Computed effects of mutations in a minibinder against a THAP-type domain-containing protein

The target was the THAP-type domain-containing protein from Oopsacas minuta.

Target sequence: MPNTCSAPGCRSNYSGEPYTPVFRLPSNSELREKWLRALHREDIEDLINAFVCSNHFRTEDVITEIDVPQPDGSLQQISRRPILHKNAVSCLLPSCPKYPSSSLECI

Starting minibinder sequence: SPPFNPSLVDMDMVRRVADVLGSVEAAERWFKELFDELNESPTYTEEDQRNDLYAIRRVLEAR

The structures and the changes in binding described here were all predicted by computation; none was measured.

The first mutant carried p.Val20Trp, in the first helix of the binder, and p.Ser41Glu, in the loop after its second helix. Computed binding went down relative to the starting design, which remained the current lead. Val20 had rested against Val68 and Gln70 of the target; Trp20 gave up Val68 and reached Pro69, Gln70, Pro71 and Gly73 instead. The side chain of Ser41 had hydrogen-bonded to the backbone of target Leu84, whereas Glu41 bonded to the backbone of Lys86. The binder also moved, and Asp10 and Met13 lost contacts with the target. The bulk of the tryptophan may have contributed to this, but the two mutations were not separated.

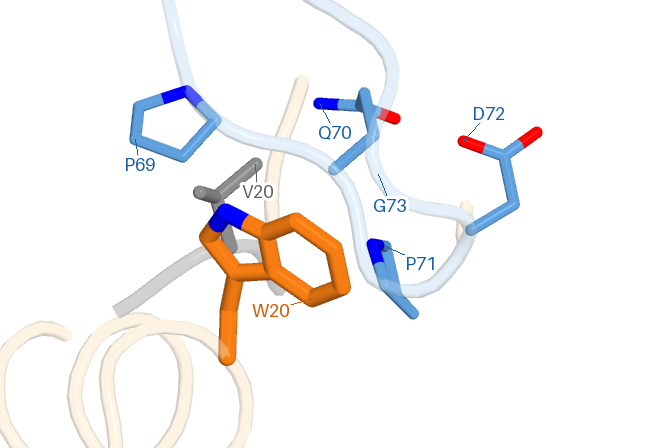
Close-up of p.Val20Trp, with the old side chain in gray, the new one in orange, and target residues Pro69, Gln70, Pro71, Asp72 and Gly73 in blue. Throughout, dashed lines are the polar contacts of just the one model drawn; the text counts only contacts that most of the models share.

The next mutant combined p.Val20Ala with p.Glu40Gly, near the end of the second helix. It came out level with the current lead in the prediction, and the lead was kept. Ala20 still touched target Val68 but met Gln76 rather than Gln70. Glu40 had formed a salt bridge with target Lys86, and Gly40, with no side chain to offer, only grazed Lys86 and Asn87. Elsewhere, Val17 gained Ile78, while Asp10 lost a hydrogen bond to the backbone of Arg81. Either the charge pair mattered little here or its loss was offset; the contacts do not say which.

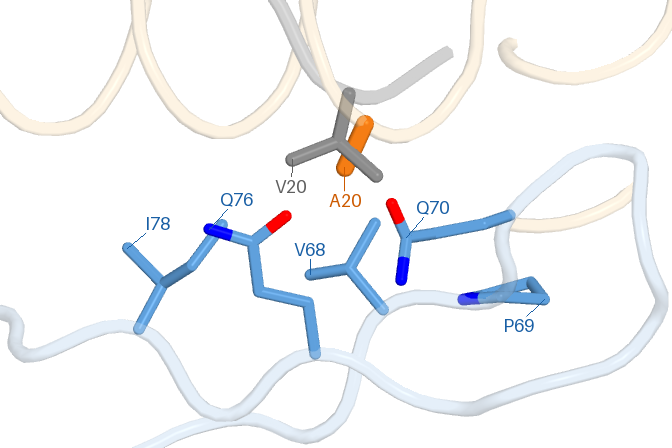
Close-up of p.Val20Ala with target residues Val68, Pro69, Gln70, Gln76 and Ile78.

In the mutant p.Leu34Ile, the change lay in the second helix. Computed binding went up, and this design became the current lead. Leu34 had made no lasting contact with the target, and Ile34 did little more than brush Ile66. The binder settled differently: Val20 now reached Pro69 and Pro71, and Pro42 reached Lys86, while Asp10 and Met13 lost their contacts with Arg81, Ile66 and Arg80. Leucine and isoleucine are equally nonpolar and similar in size, so the gain may have come through the shift in position, but the contacts do not settle it.

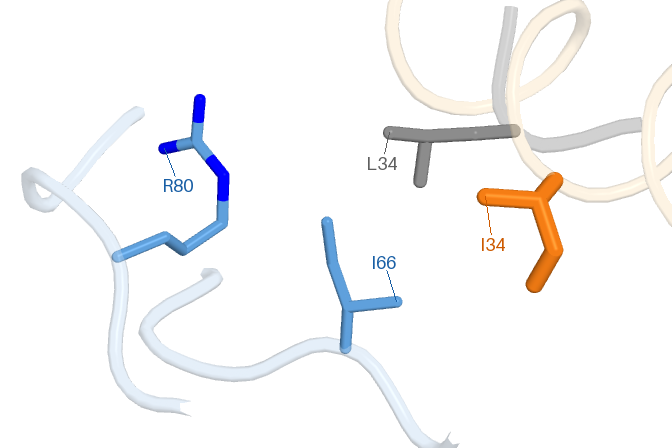
Close-up of p.Leu34Ile with target residues Ile66 and Arg80.

The mutation p.Leu8Ile fell in the loop before the first helix. Computed binding was essentially unchanged, and the current lead stayed in place. Neither the leucine nor the isoleucine touched the target, which fits the flat result.

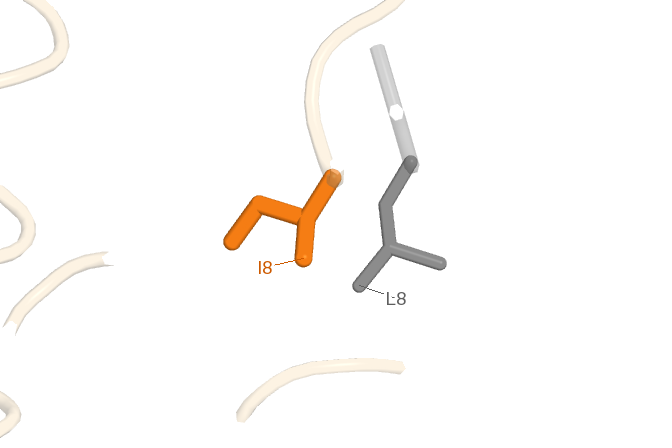
Close-up of p.Leu8Ile, with no target residue close enough to be drawn.

Another mutant paired p.Pro2Phe, near the start of the chain, with p.Glu40Gly. The prediction placed it level with the current lead, which was retained. Residue 2 had no target contact as proline and gained none as phenylalanine. At position 40 the salt bridge with target Lys86 was lost again, leaving glycine with only a glancing contact. As in the earlier pair, removing this charge had no visible net cost, though a second mutation was present both times.

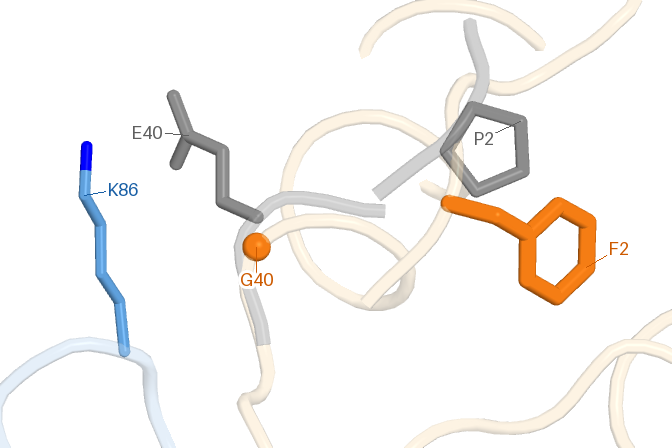
Close-up of p.Glu40Gly and p.Pro2Phe with target residue Lys86.

The mutant p.Glu40Gln tested the same helix position alone. Again there was no real change in computed binding, and the current lead stood. Gln40 still lay against target Lys86 but, being uncharged, could not keep the salt bridge. The contact that remained may have been enough to hold the prediction steady.

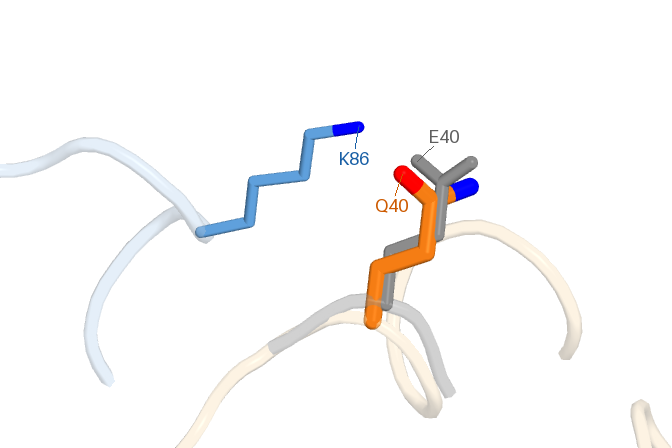
Close-up of p.Glu40Gln with target residue Lys86.

Two mutations, p.Val20Gln in the first helix and p.Asp52Glu in the third, were then combined. This mutant came out far behind the current lead in the prediction and was not carried forward. Val20 had covered Pro69, Gln70 and Pro71 of the target; Gln20 turned to Val68, Gln70 and Gln76 and formed hydrogen bonds with both glutamines. Glu52 kept the salt bridge that Asp52 had made with target Arg80 but lost contact with Ile66. The binder shifted, and Val59 came away from Val68 and Gln76. The new hydrogen bonds evidently did not make up for the other changes, but the pair does not show which mutation did the harm.

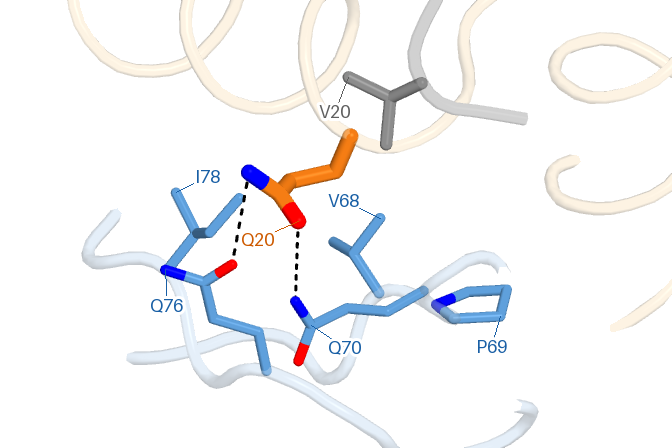
Close-up of p.Val20Gln with target residues Val68, Pro69, Gln70, Gln76 and Ile78.

The mutant p.Ser41Lys changed the loop after the second helix. Computed binding fell sharply, and the current lead was unchanged. The side chain of Ser41 had bonded to the backbone of target Leu84 and touched Ile83. Lys41 touched more of the target, namely Ile63, Ile83, Leu84 and His85, but lost that hydrogen bond, and neighboring Glu40 no longer rested on Lys86. Losing the bond while adding a positive charge close to target Lys86 is a likely reason for the drop.

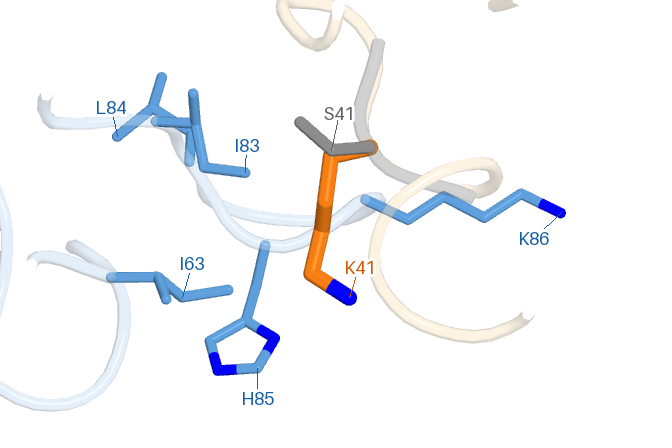
Close-up of p.Ser41Lys with target residues Ile63, Ile83, Leu84, His85 and Lys86.

A further mutant joined p.Val20Ile to p.Ala55Met, the latter in the third helix. It was about equal to the current lead in the prediction, so the lead did not change. Ile20 kept all three of valine's target contacts: Pro69, Gln70 and Pro71. Met55, though larger than alanine, had a weaker hold on Ile78. Leu60 gained Val68, and Pro42 lost Lys86. Valine and isoleucine are both nonpolar and branched, which probably explains why the contacts at position 20 survived.

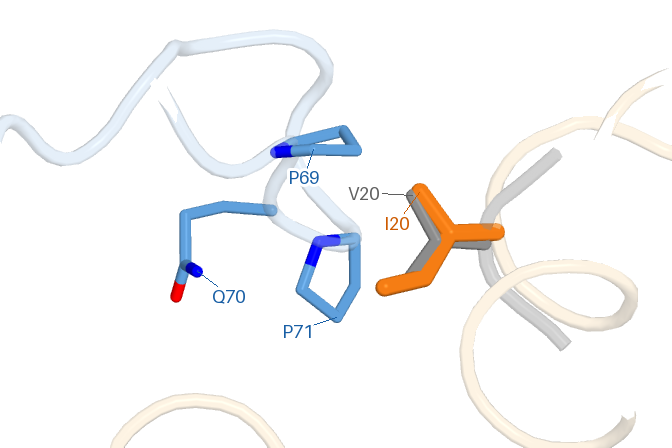
Close-up of p.Val20Ile with target residues Pro69, Gln70 and Pro71.

The next pair was p.Leu38Phe, in the second helix, and p.Arg63Lys, at the end of the chain. Computed binding went up, and this mutant became the current lead. Leu38 had only skimmed Ile63, Ile66, Arg80 and Ile83 of the target, while Phe38 settled firmly against all four. Arg63 had hydrogen-bonded to the backbone of Pro69 and touched Gln70 and Pro71; Lys63 made no lasting contact. Leu60 also gained Val68. The larger aromatic ring, covering more nonpolar surface, is the likelier source of the gain, although neither mutation was tested alone.

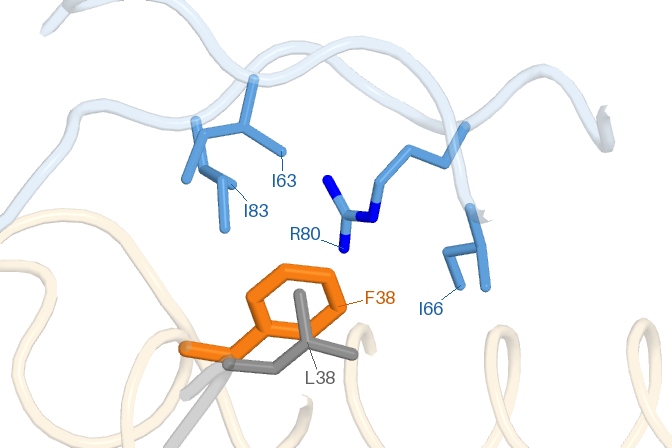
Close-up of p.Leu38Phe with target residues Ile63, Ile66, Arg80 and Ile83.

The mutant with p.Pro2Phe and p.Glu37Arg, the second of these in the middle helix, came next. It was behind the current lead in the prediction, and the lead was kept. Phe2 again made no target contact. Both Glu37 and Arg37 lay against target His85, but with arginine in place the salt bridge between Glu40 and target Lys86 disappeared. Replacing a negative charge with a positive one near that lysine may have weakened the local charge balance.

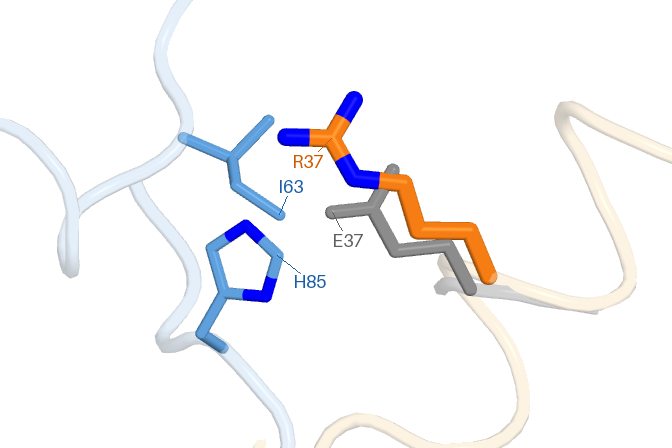
Close-up of p.Glu37Arg with target residues Ile63 and His85.

In the following mutant, p.Tyr44Met lay in the loop before the third helix and p.Ile56Leu within that helix. Computed binding dropped by a large margin, leaving the current lead in place. Met44 kept tyrosine's contact with target Ile83. Leu56 moved from Ile66 to Val68, while Trp30 lost Val68 and Phe38 lost Ile63 and Arg80. The disturbed nonpolar contacts may account for the fall, but it cannot be assigned to one mutation.

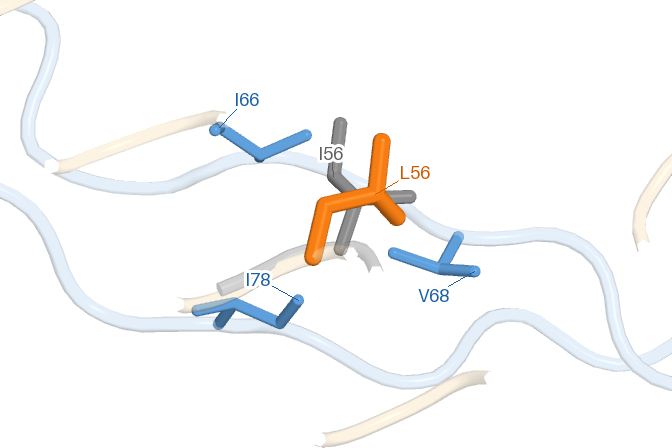
Close-up of p.Ile56Leu with target residues Ile66, Val68 and Ile78.

Tyrosine was introduced at two sites together, as p.Val20Tyr and p.Ser41Tyr. This mutant finished far behind in the prediction, and the current lead held. Tyr20 touched the same target residues as valine: Pro69, Gln70 and Pro71. Tyr41 spread over Ile83, Leu84, His85 and Lys86 and hydrogen-bonded to His85, but the serine's bond to the backbone of Leu84 was gone. Phe38 also lost Arg80, and Glu40 lost its contact along Lys86. The missing serine bond is a plausible part of the cost, with the share due to Tyr20 unknown.

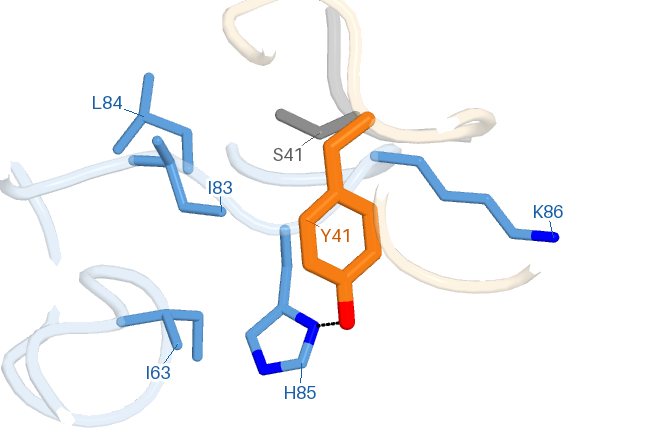
Close-up of p.Ser41Tyr with target residues Ile63, Ile83, Leu84, His85 and Lys86.

The mutations p.Phe38Val and p.Ala55Asn, in the second and third helices, were tried together. Computed binding went down steeply, and the current lead was kept. Phe38 had covered Ile63, Ile66, Arg80 and Ile83 of the target; Val38 reached only Ile83. Asn55 merely skirted Ile78, where alanine had fitted closely, and Ser79. The smaller side chain at 38 and the polar one at 55 both suit nonpolar surroundings less well, and either could have contributed.

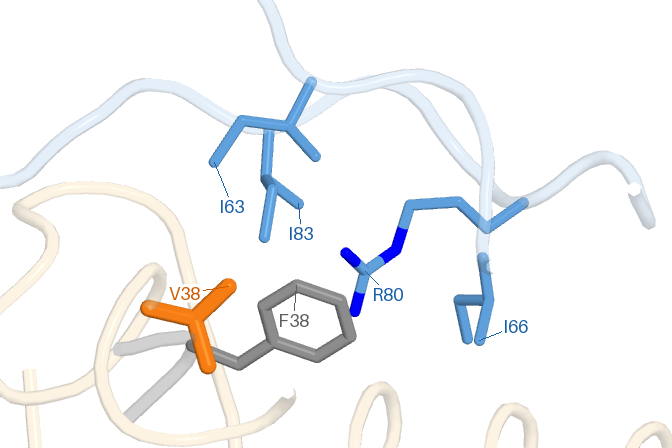
Close-up of p.Phe38Val with target residues Ile63, Ile66, Arg80 and Ile83.

The mutant p.Asp52Glu carried that third-helix change alone. It fell far behind the current lead in the prediction, and the lead stayed. Glu52 preserved the salt bridge with target Arg80 but not the contact with Ile66. The binder shifted, so that Val20 lost Pro69 and Pro71 and Phe38 lost Ile66, while Met13, Arg16 and Val17 gained contacts. Because the charge was the same, the extra length of glutamate is the probable cause.

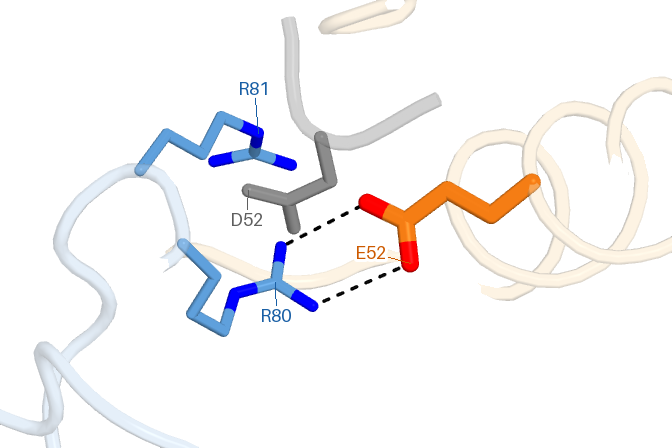
Close-up of p.Asp52Glu with target residues Arg80 and Arg81.

The mutant p.Glu40Gly tested glycine at this position without a partner. Computed binding went down, and the current lead was retained. The salt bridge with target Lys86 was lost, Phe38 lost Arg80 and Val59 lost Ile78, while Pro42 gained Leu84. Losing the negative charge probably counted here, although the same change had looked neutral in two earlier pairs, both made before Phe38 was present.

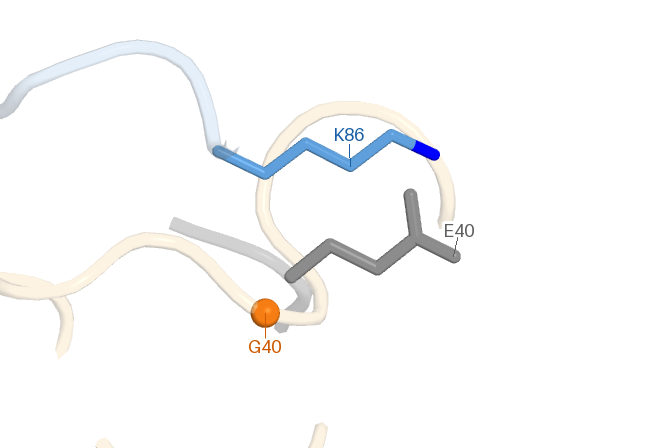
Close-up of p.Glu40Gly with target residue Lys86.

With every mutant compared, the best design was the one carrying p.Leu34Ile, p.Leu38Phe and p.Arg63Lys. Its computed binding was far above that of the starting design.

Final minibinder sequence: SPPFNPSLVDMDMVRRVADVLGSVEAAERWFKEIFDEFNESPTYTEEDQRNDLYAIRRVLEAK

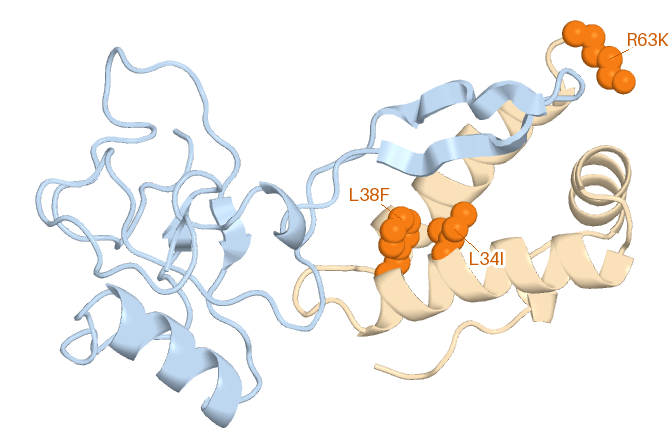
The whole final complex, with the target in pale blue, the binder in pale orange, and the side chains that differ from the start as orange spheres.

For this target, the predictions favored a nonpolar binder core with well-placed charges and hydrogen bonds at its edge. Position 38 faced Ile63, Ile66, Arg80 and Ile83, and a large aromatic side chain looked best there, though both comparisons included a second mutation. Position 20, facing Pro69, Gln70 and Pro71, tolerated small or branched nonpolar residues; the mutants with tryptophan, glutamine or tyrosine there all fell behind, always with another change present. Trp30, Ile56, Val59 and Leu60 completed the nonpolar contacts around Ile66, Val68 and Pro69, and alanine at 55 sat close to Ile78.

The clearest polar requirement was aspartate at 52, which paired with Arg80 while touching Ile66; glutamate kept the charge but did poorly in the prediction. Serine at 41 was also favored for its hydrogen bond to the backbone of Leu84: lysine alone was much worse, and the pairs containing glutamate or tyrosine also lost ground. Beside it, Thr43 bonded to the backbone of Leu84 through its side chain and to Arg81 through its own backbone, and Asp48 paired with Arg81, but neither residue was varied. A negative charge at 40 suited Lys86, though its value seemed to depend on the rest of the design, and glutamate at 37 appeared preferable to arginine. The predictions therefore advise against adding positive charge near Lys86, replacing Ser41 with a bulkier residue, lengthening Asp52, or shrinking the aromatic residue at 38.